The target is the NfeD-like C-terminal domain-containing protein from Cyanobacteriota, and the sequence used may be a single domain of it. The site is a patch of β-strands and adjoining loops, addressed by a helical minibinder of 94 residues.

Target sequence: MSPGVFLGKQSMKNFTEGIVDEVLKPYQEWRVKVHGVYWHACSQVNFNFSPGDHIQVVGRNNLKLVIAPM

Starting binder: DEIENLIWLLEEAIEMLKEAAENNVEDLAEVRKTVVTMGLRLLDVAAKKRGGTDFDEFLRSLRELLEKFRGENPKDSIDEVIEAATAVAKILKQ

All structures and binding changes described here are computational predictions, not observations.

Initially, binder helix 1 lays L9, A13 and M16 against target W39, while its E12 and E19 form salt bridges with target R60. Helix 2 meets target H35, V37 and W39. Each trial modifies the best design so far, called the template.

Trial 1 is I3T. The variant's predicted binding parallels that of the template, which is retained. Neither isoleucine nor threonine at this helix 1 position makes a lasting contact with the target.

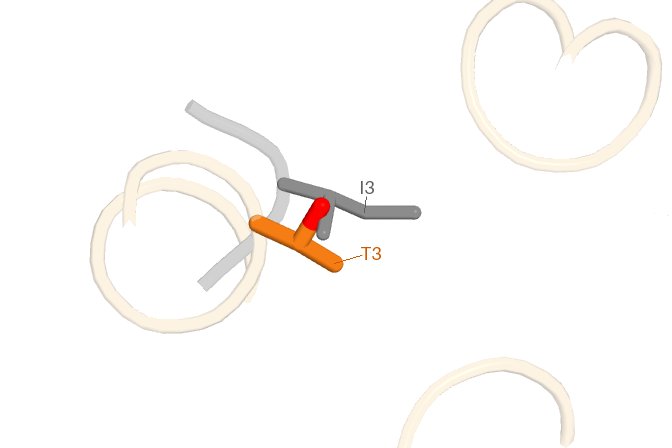
Close-up of I3T, old side chain gray and new one orange, with no target residue (blue in close-ups) near enough to draw. Dashes in these pictures mark polar contacts in a single prediction; the description keeps to bonds found in a majority of the models.

Trial 2 is N5M+A84V. Of template and variant, the better predicted binder is the template. Binder N5 rests against target T16, whereas A84, in helix 4, lies outside the interface. The variant cannot be placed reliably on the target, so contacts cannot show which edit is responsible.

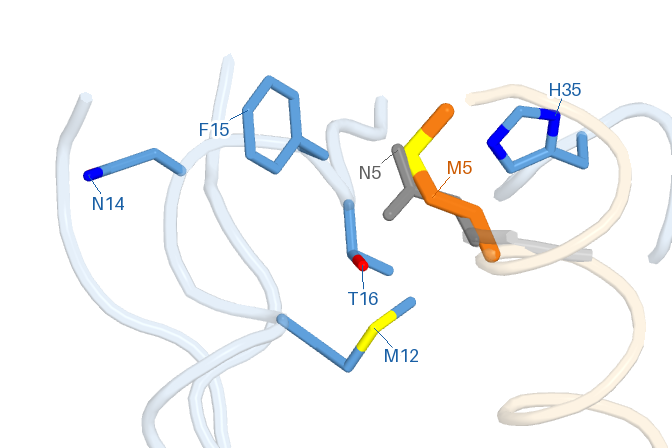
N5M with target N14, F15, T16 and H35.

Trial 3, E12H+E19D+M38L, is predicted to be strongly detrimental to binding. It alters both of the binder's salt bridges to target R60, along with the methionine covering target V37 and W39. Removing one charge, shortening another and introducing a branched side chain could each contribute, but the variant's binding geometry is uncertain.

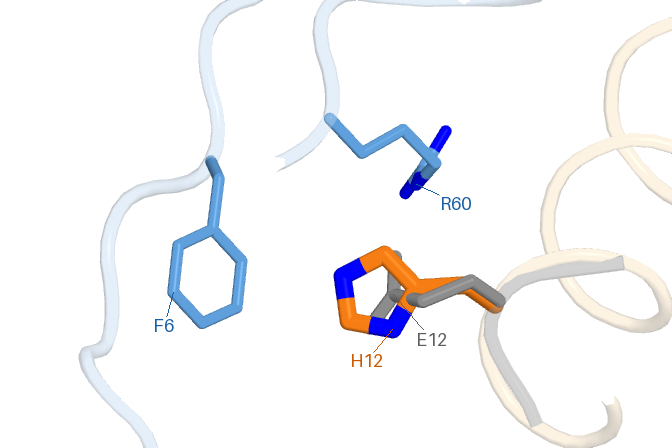
E12H, overlaid on the template's pose, with target F6 and R60.

Trial 4 is W8I+E12F+T37L. This variant far outperforms the template in predicted binding and replaces it. Binder position 8 exchanges target Q10, M12, V57 and G59 for L7. Binder F12 gives up the salt bridge but stays against target R60 and adds V5, L7 and G59. In helix 2, L37 keeps the threonine's contact with target V37. A better match of nonpolar surfaces plausibly explains the gain, although no single edit can be credited.

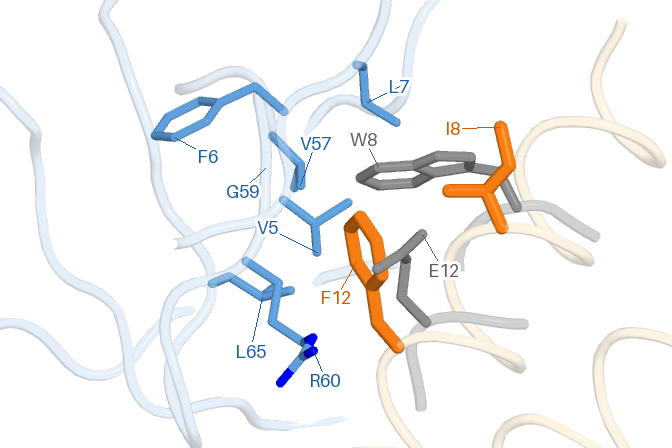
E12F and W8I with target V5, L7, V57, G59 and R60.

Trial 5 is N5E+E80R. Of the two designs, the variant is expected to bind better, and it becomes the template. Binder N5 hydrogen-bonds to the backbone of target N14, whereas E5 bonds to target H35, a suitable partner for a carboxylate. Binder position 80, in helix 4, has no persistent target contact before or after, making N5E the likelier, though unproven, cause.

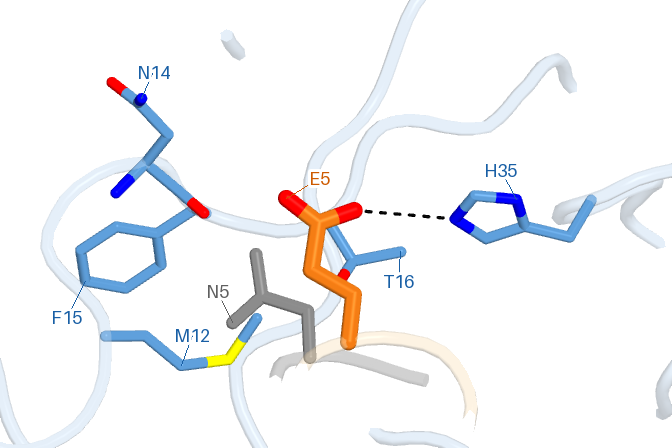
N5E with target N14, F15, T16 and H35.

Trial 6, I8W+E15D+A87G, is computed to be highly detrimental relative to the template. Binder I8 only grazes target L7, while W8 reaches V57, G59 and L65, and binder D15 gains a salt bridge with target R60. However, binder F12 shifts from target V5 and G59 toward W39 and K64, and binder M16 loses target R60. Two aromatic rings a turn apart may crowd each other, or glycine may destabilize helix 4 away from the interface.

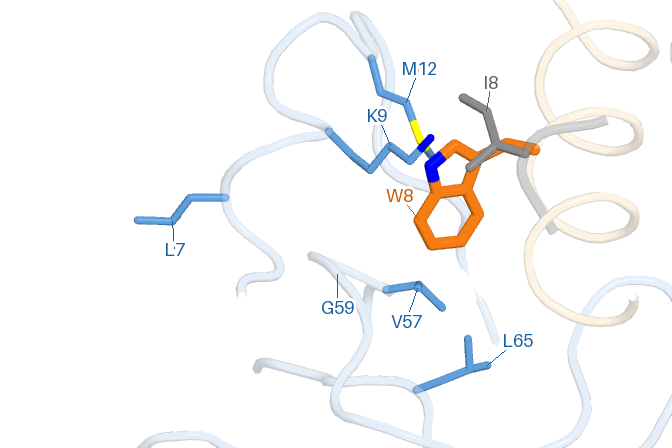
I8W with target L7, V57, G59 and L65.

Trial 7 is F12I. The variant's modelled binding outperforms the template's, and the edit is carried forward. Of the phenylalanine's target partners, V5, L7, G59 and R60, isoleucine keeps only R60. Meanwhile, binder E5 settles against target F15 and T16 and hydrogen-bonds to the latter. The smaller side chain may let helix 1 seat better against that loop.

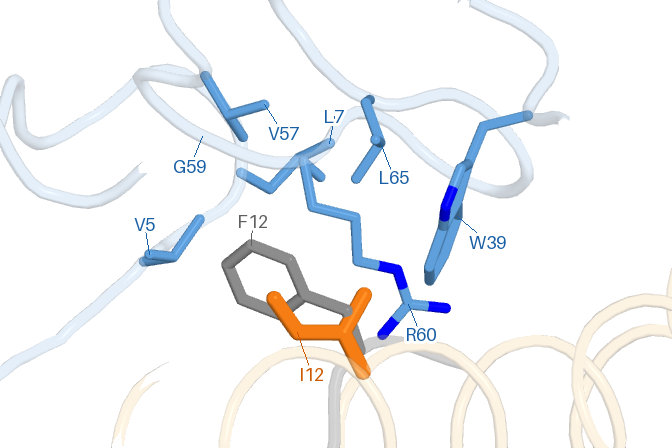
F12I with target V5, L7, G59 and R60.

Trial 8 is A20I+E67K+A87G. The better predicted binder is the template, by a wide margin. Binder position 20 touches target L63 as either residue, while positions 67 and 87 stay off the interface. Binder E5 and L9 lose target F15, and binder T34 loses its hydrogen bond to the backbone of target Y38. Added bulk at position 20 or a loosened helix 4 could be responsible.

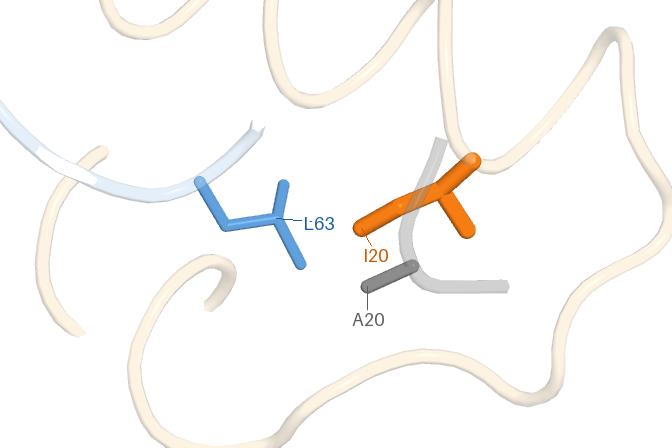
A20I with target L63.

Trial 9, I8W+S77E+A84S, is expected to be neutral for binding, and the template stands. Binder I8 now lies against target F15; tryptophan keeps that contact and adds T16 and V57. Binder L9 loses target F15, so gains and losses may cancel. The other edited positions do not engage the target.

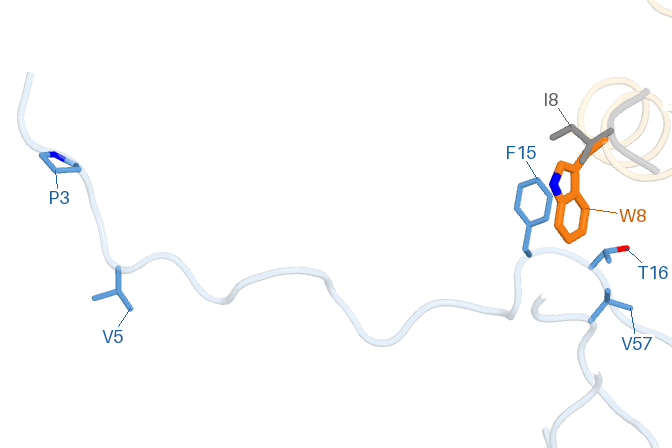
I8W with target F15, T16 and V57.

Trial 10 is E2V+I8W. Computed binding parallels the template's, so neither edit is kept. Valine only brushes target H35, which binder E2 contacts more fully. Binder W8 trades target F15 for F6, T16 and V57, while binder E5 loses its hydrogen bond to target T16. The larger ring again seems to redistribute contacts without net benefit.

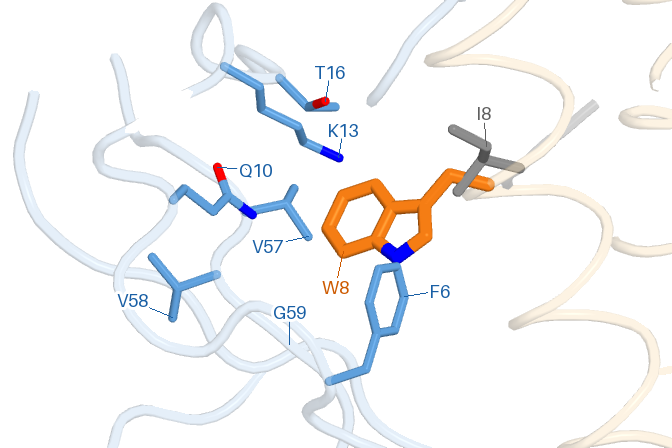
I8W with target F6, T16 and V57.

Trial 11 is I8W+E15D+A84S. Neither design is predicted to be the better binder, and the template remains. Binder W8 meets target M12, T16 and V57 in place of F15, and position 15 only skims target R60 as either acid. Because I8W+E15D is tolerated here, the loss in trial 6 probably involves A87G or the phenylalanine then at binder position 12.

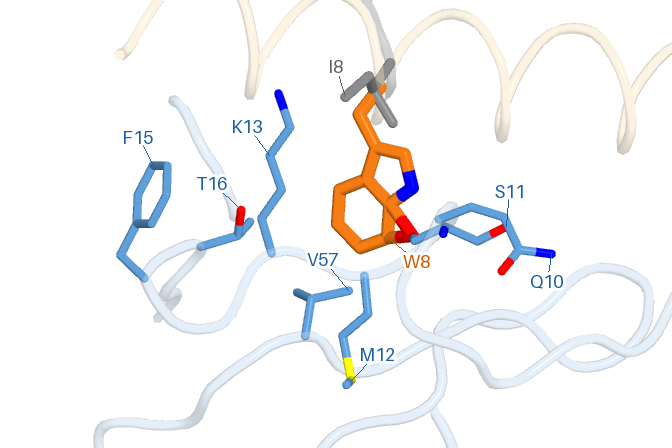
I8W with target M12, F15, T16 and V57.

Trial 12, E19D, is predicted to be detrimental to binding. The salt bridge with target R60 survives, but binder E5 loses target T16 and binder I8 loses target F15. Aspartate is one methylene shorter, so maintaining the bridge may draw the other end of helix 1 off the loop.

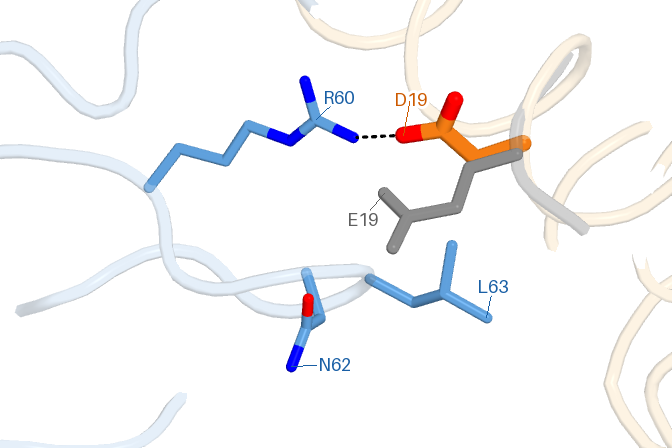
E19D with target R60, N62 and L63.

Trial 13 is A20I alone. The variant greatly underperforms the template in modelled binding, so this edit could suffice to explain trial 8. Both side chains touch target L63, and the contacts do not account for the loss. A β-branched residue may simply be too bulky where alanine fits.

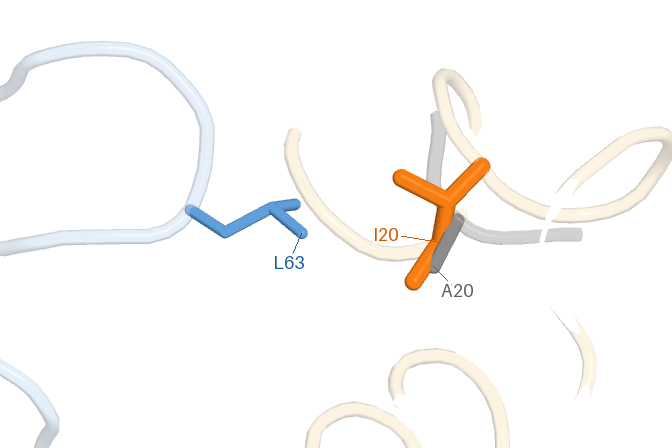
A20I beside target L63.

Trial 14 is R41N. Of the two, the template is the better predicted binder. Both residues hydrogen-bond from helix 2 to the backbone of target H35, but in the variant binder E2 loses that histidine, and binder E5 and I8 lose target F15. Making the same bond with a shorter side chain may tilt the binder.

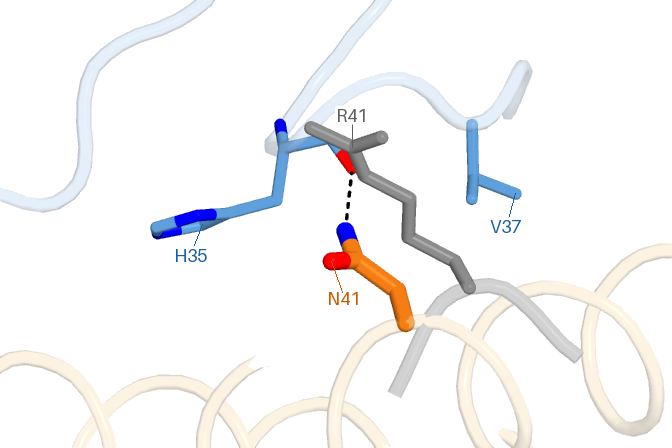
R41N with target H35 and V37.

Trial 15, S77E+A84S, is computed to be neutral for binding and is not adopted. This is consistent with the location of the edits, in a binder loop and helix 4, where neither old nor new residues hold a target contact.

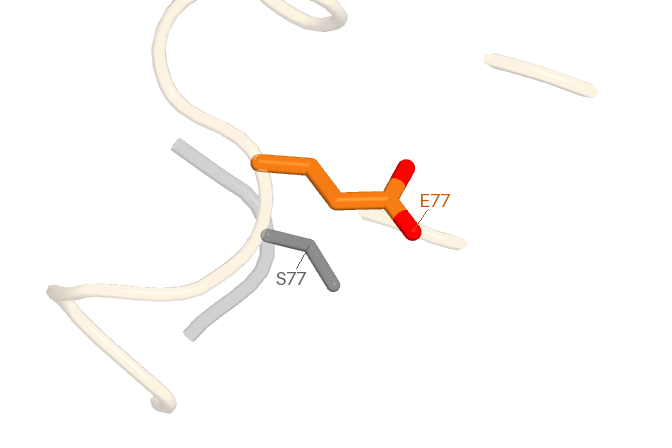
S77E, with no target residue near enough to draw.

Trial 16 is E19S+L37K+M38E. The variant's predicted binding falls far below the template's, and no reliable bound arrangement emerges. The edits remove the salt bridge to target R60 and put charges where the binder covers target V37 and W39. Burying charges against nonpolar surface is generally costly, although the individual effects are not separated.

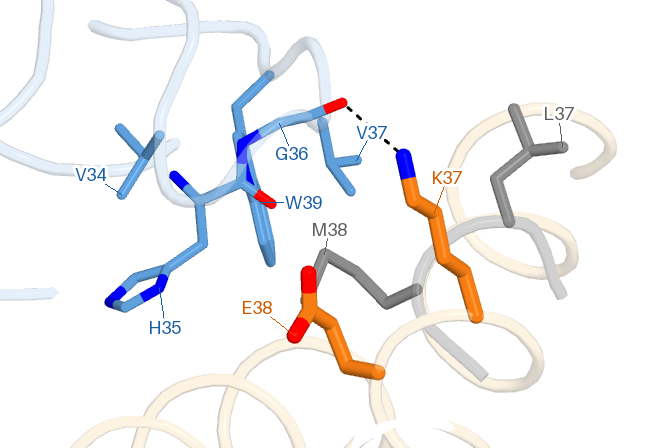
M38E and L37K with target V34, H35, V37 and W39.

Trial 17, E19W, is expected to be strongly detrimental to binding. Tryptophan lies against target N62 and L63 but cannot form the salt bridge with R60. Binder E5 also loses target T16, and binder L9 loses target F15. Together with E19D, this suggests that both charge and reach matter at position 19.

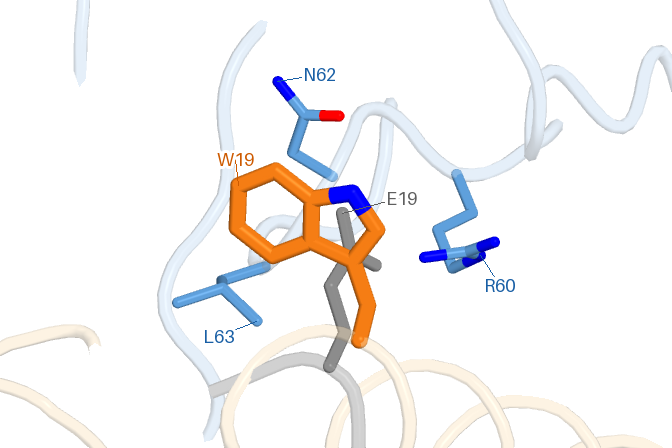
E19W with target R60, N62 and L63.

The best design overall is the template established in trial 7, which differs from the start by N5E+W8I+E12I+T37L+E80R. It is predicted to bind far better than the starting binder, and its interface is modelled with confidence.

Final binder: DEIEELIILLEIAIEMLKEAAENNVEDLAEVRKTVVLMGLRLLDVAAKKRGGTDFDEFLRSLRELLEKFRGENPKDSIDRVIEAATAVAKILKQ

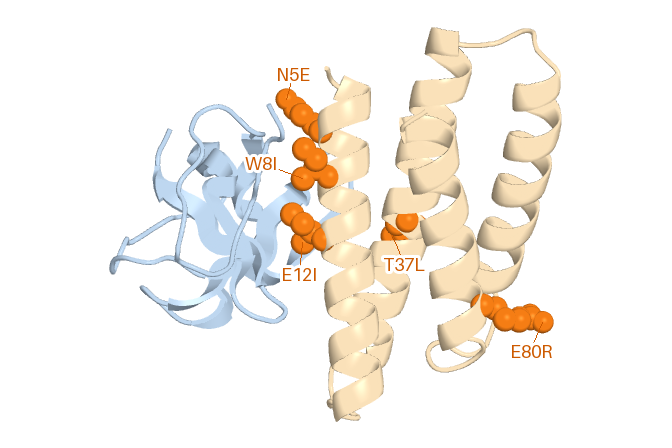
The final complex, target pale blue and binder pale orange, with side chains that differ from the start as orange spheres.

The predictions favor a nonpolar center, with binder L9, A13, M16 and M38 around target W39, and binder L37 and M38 over target V37. Isoleucine is preferred to phenylalanine at binder position 12, beside target R60. With I12 present, isoleucine also suffices at position 8, where tryptophan brings no evident gain. Polar contacts border this center: binder E5 bonds to target T16 and H35, binder E19 pairs with target R60, and binder T34 and R41 bond to the target backbone at Y38 and H35, respectively.

The predictions disfavor shortening binder E19 or R41, replacing E19 with tryptophan, and enlarging A20 to isoleucine against target L63. Charges at binder positions 37 and 38 and glycine at 87 also appear best avoided, although that evidence comes only from combined edits.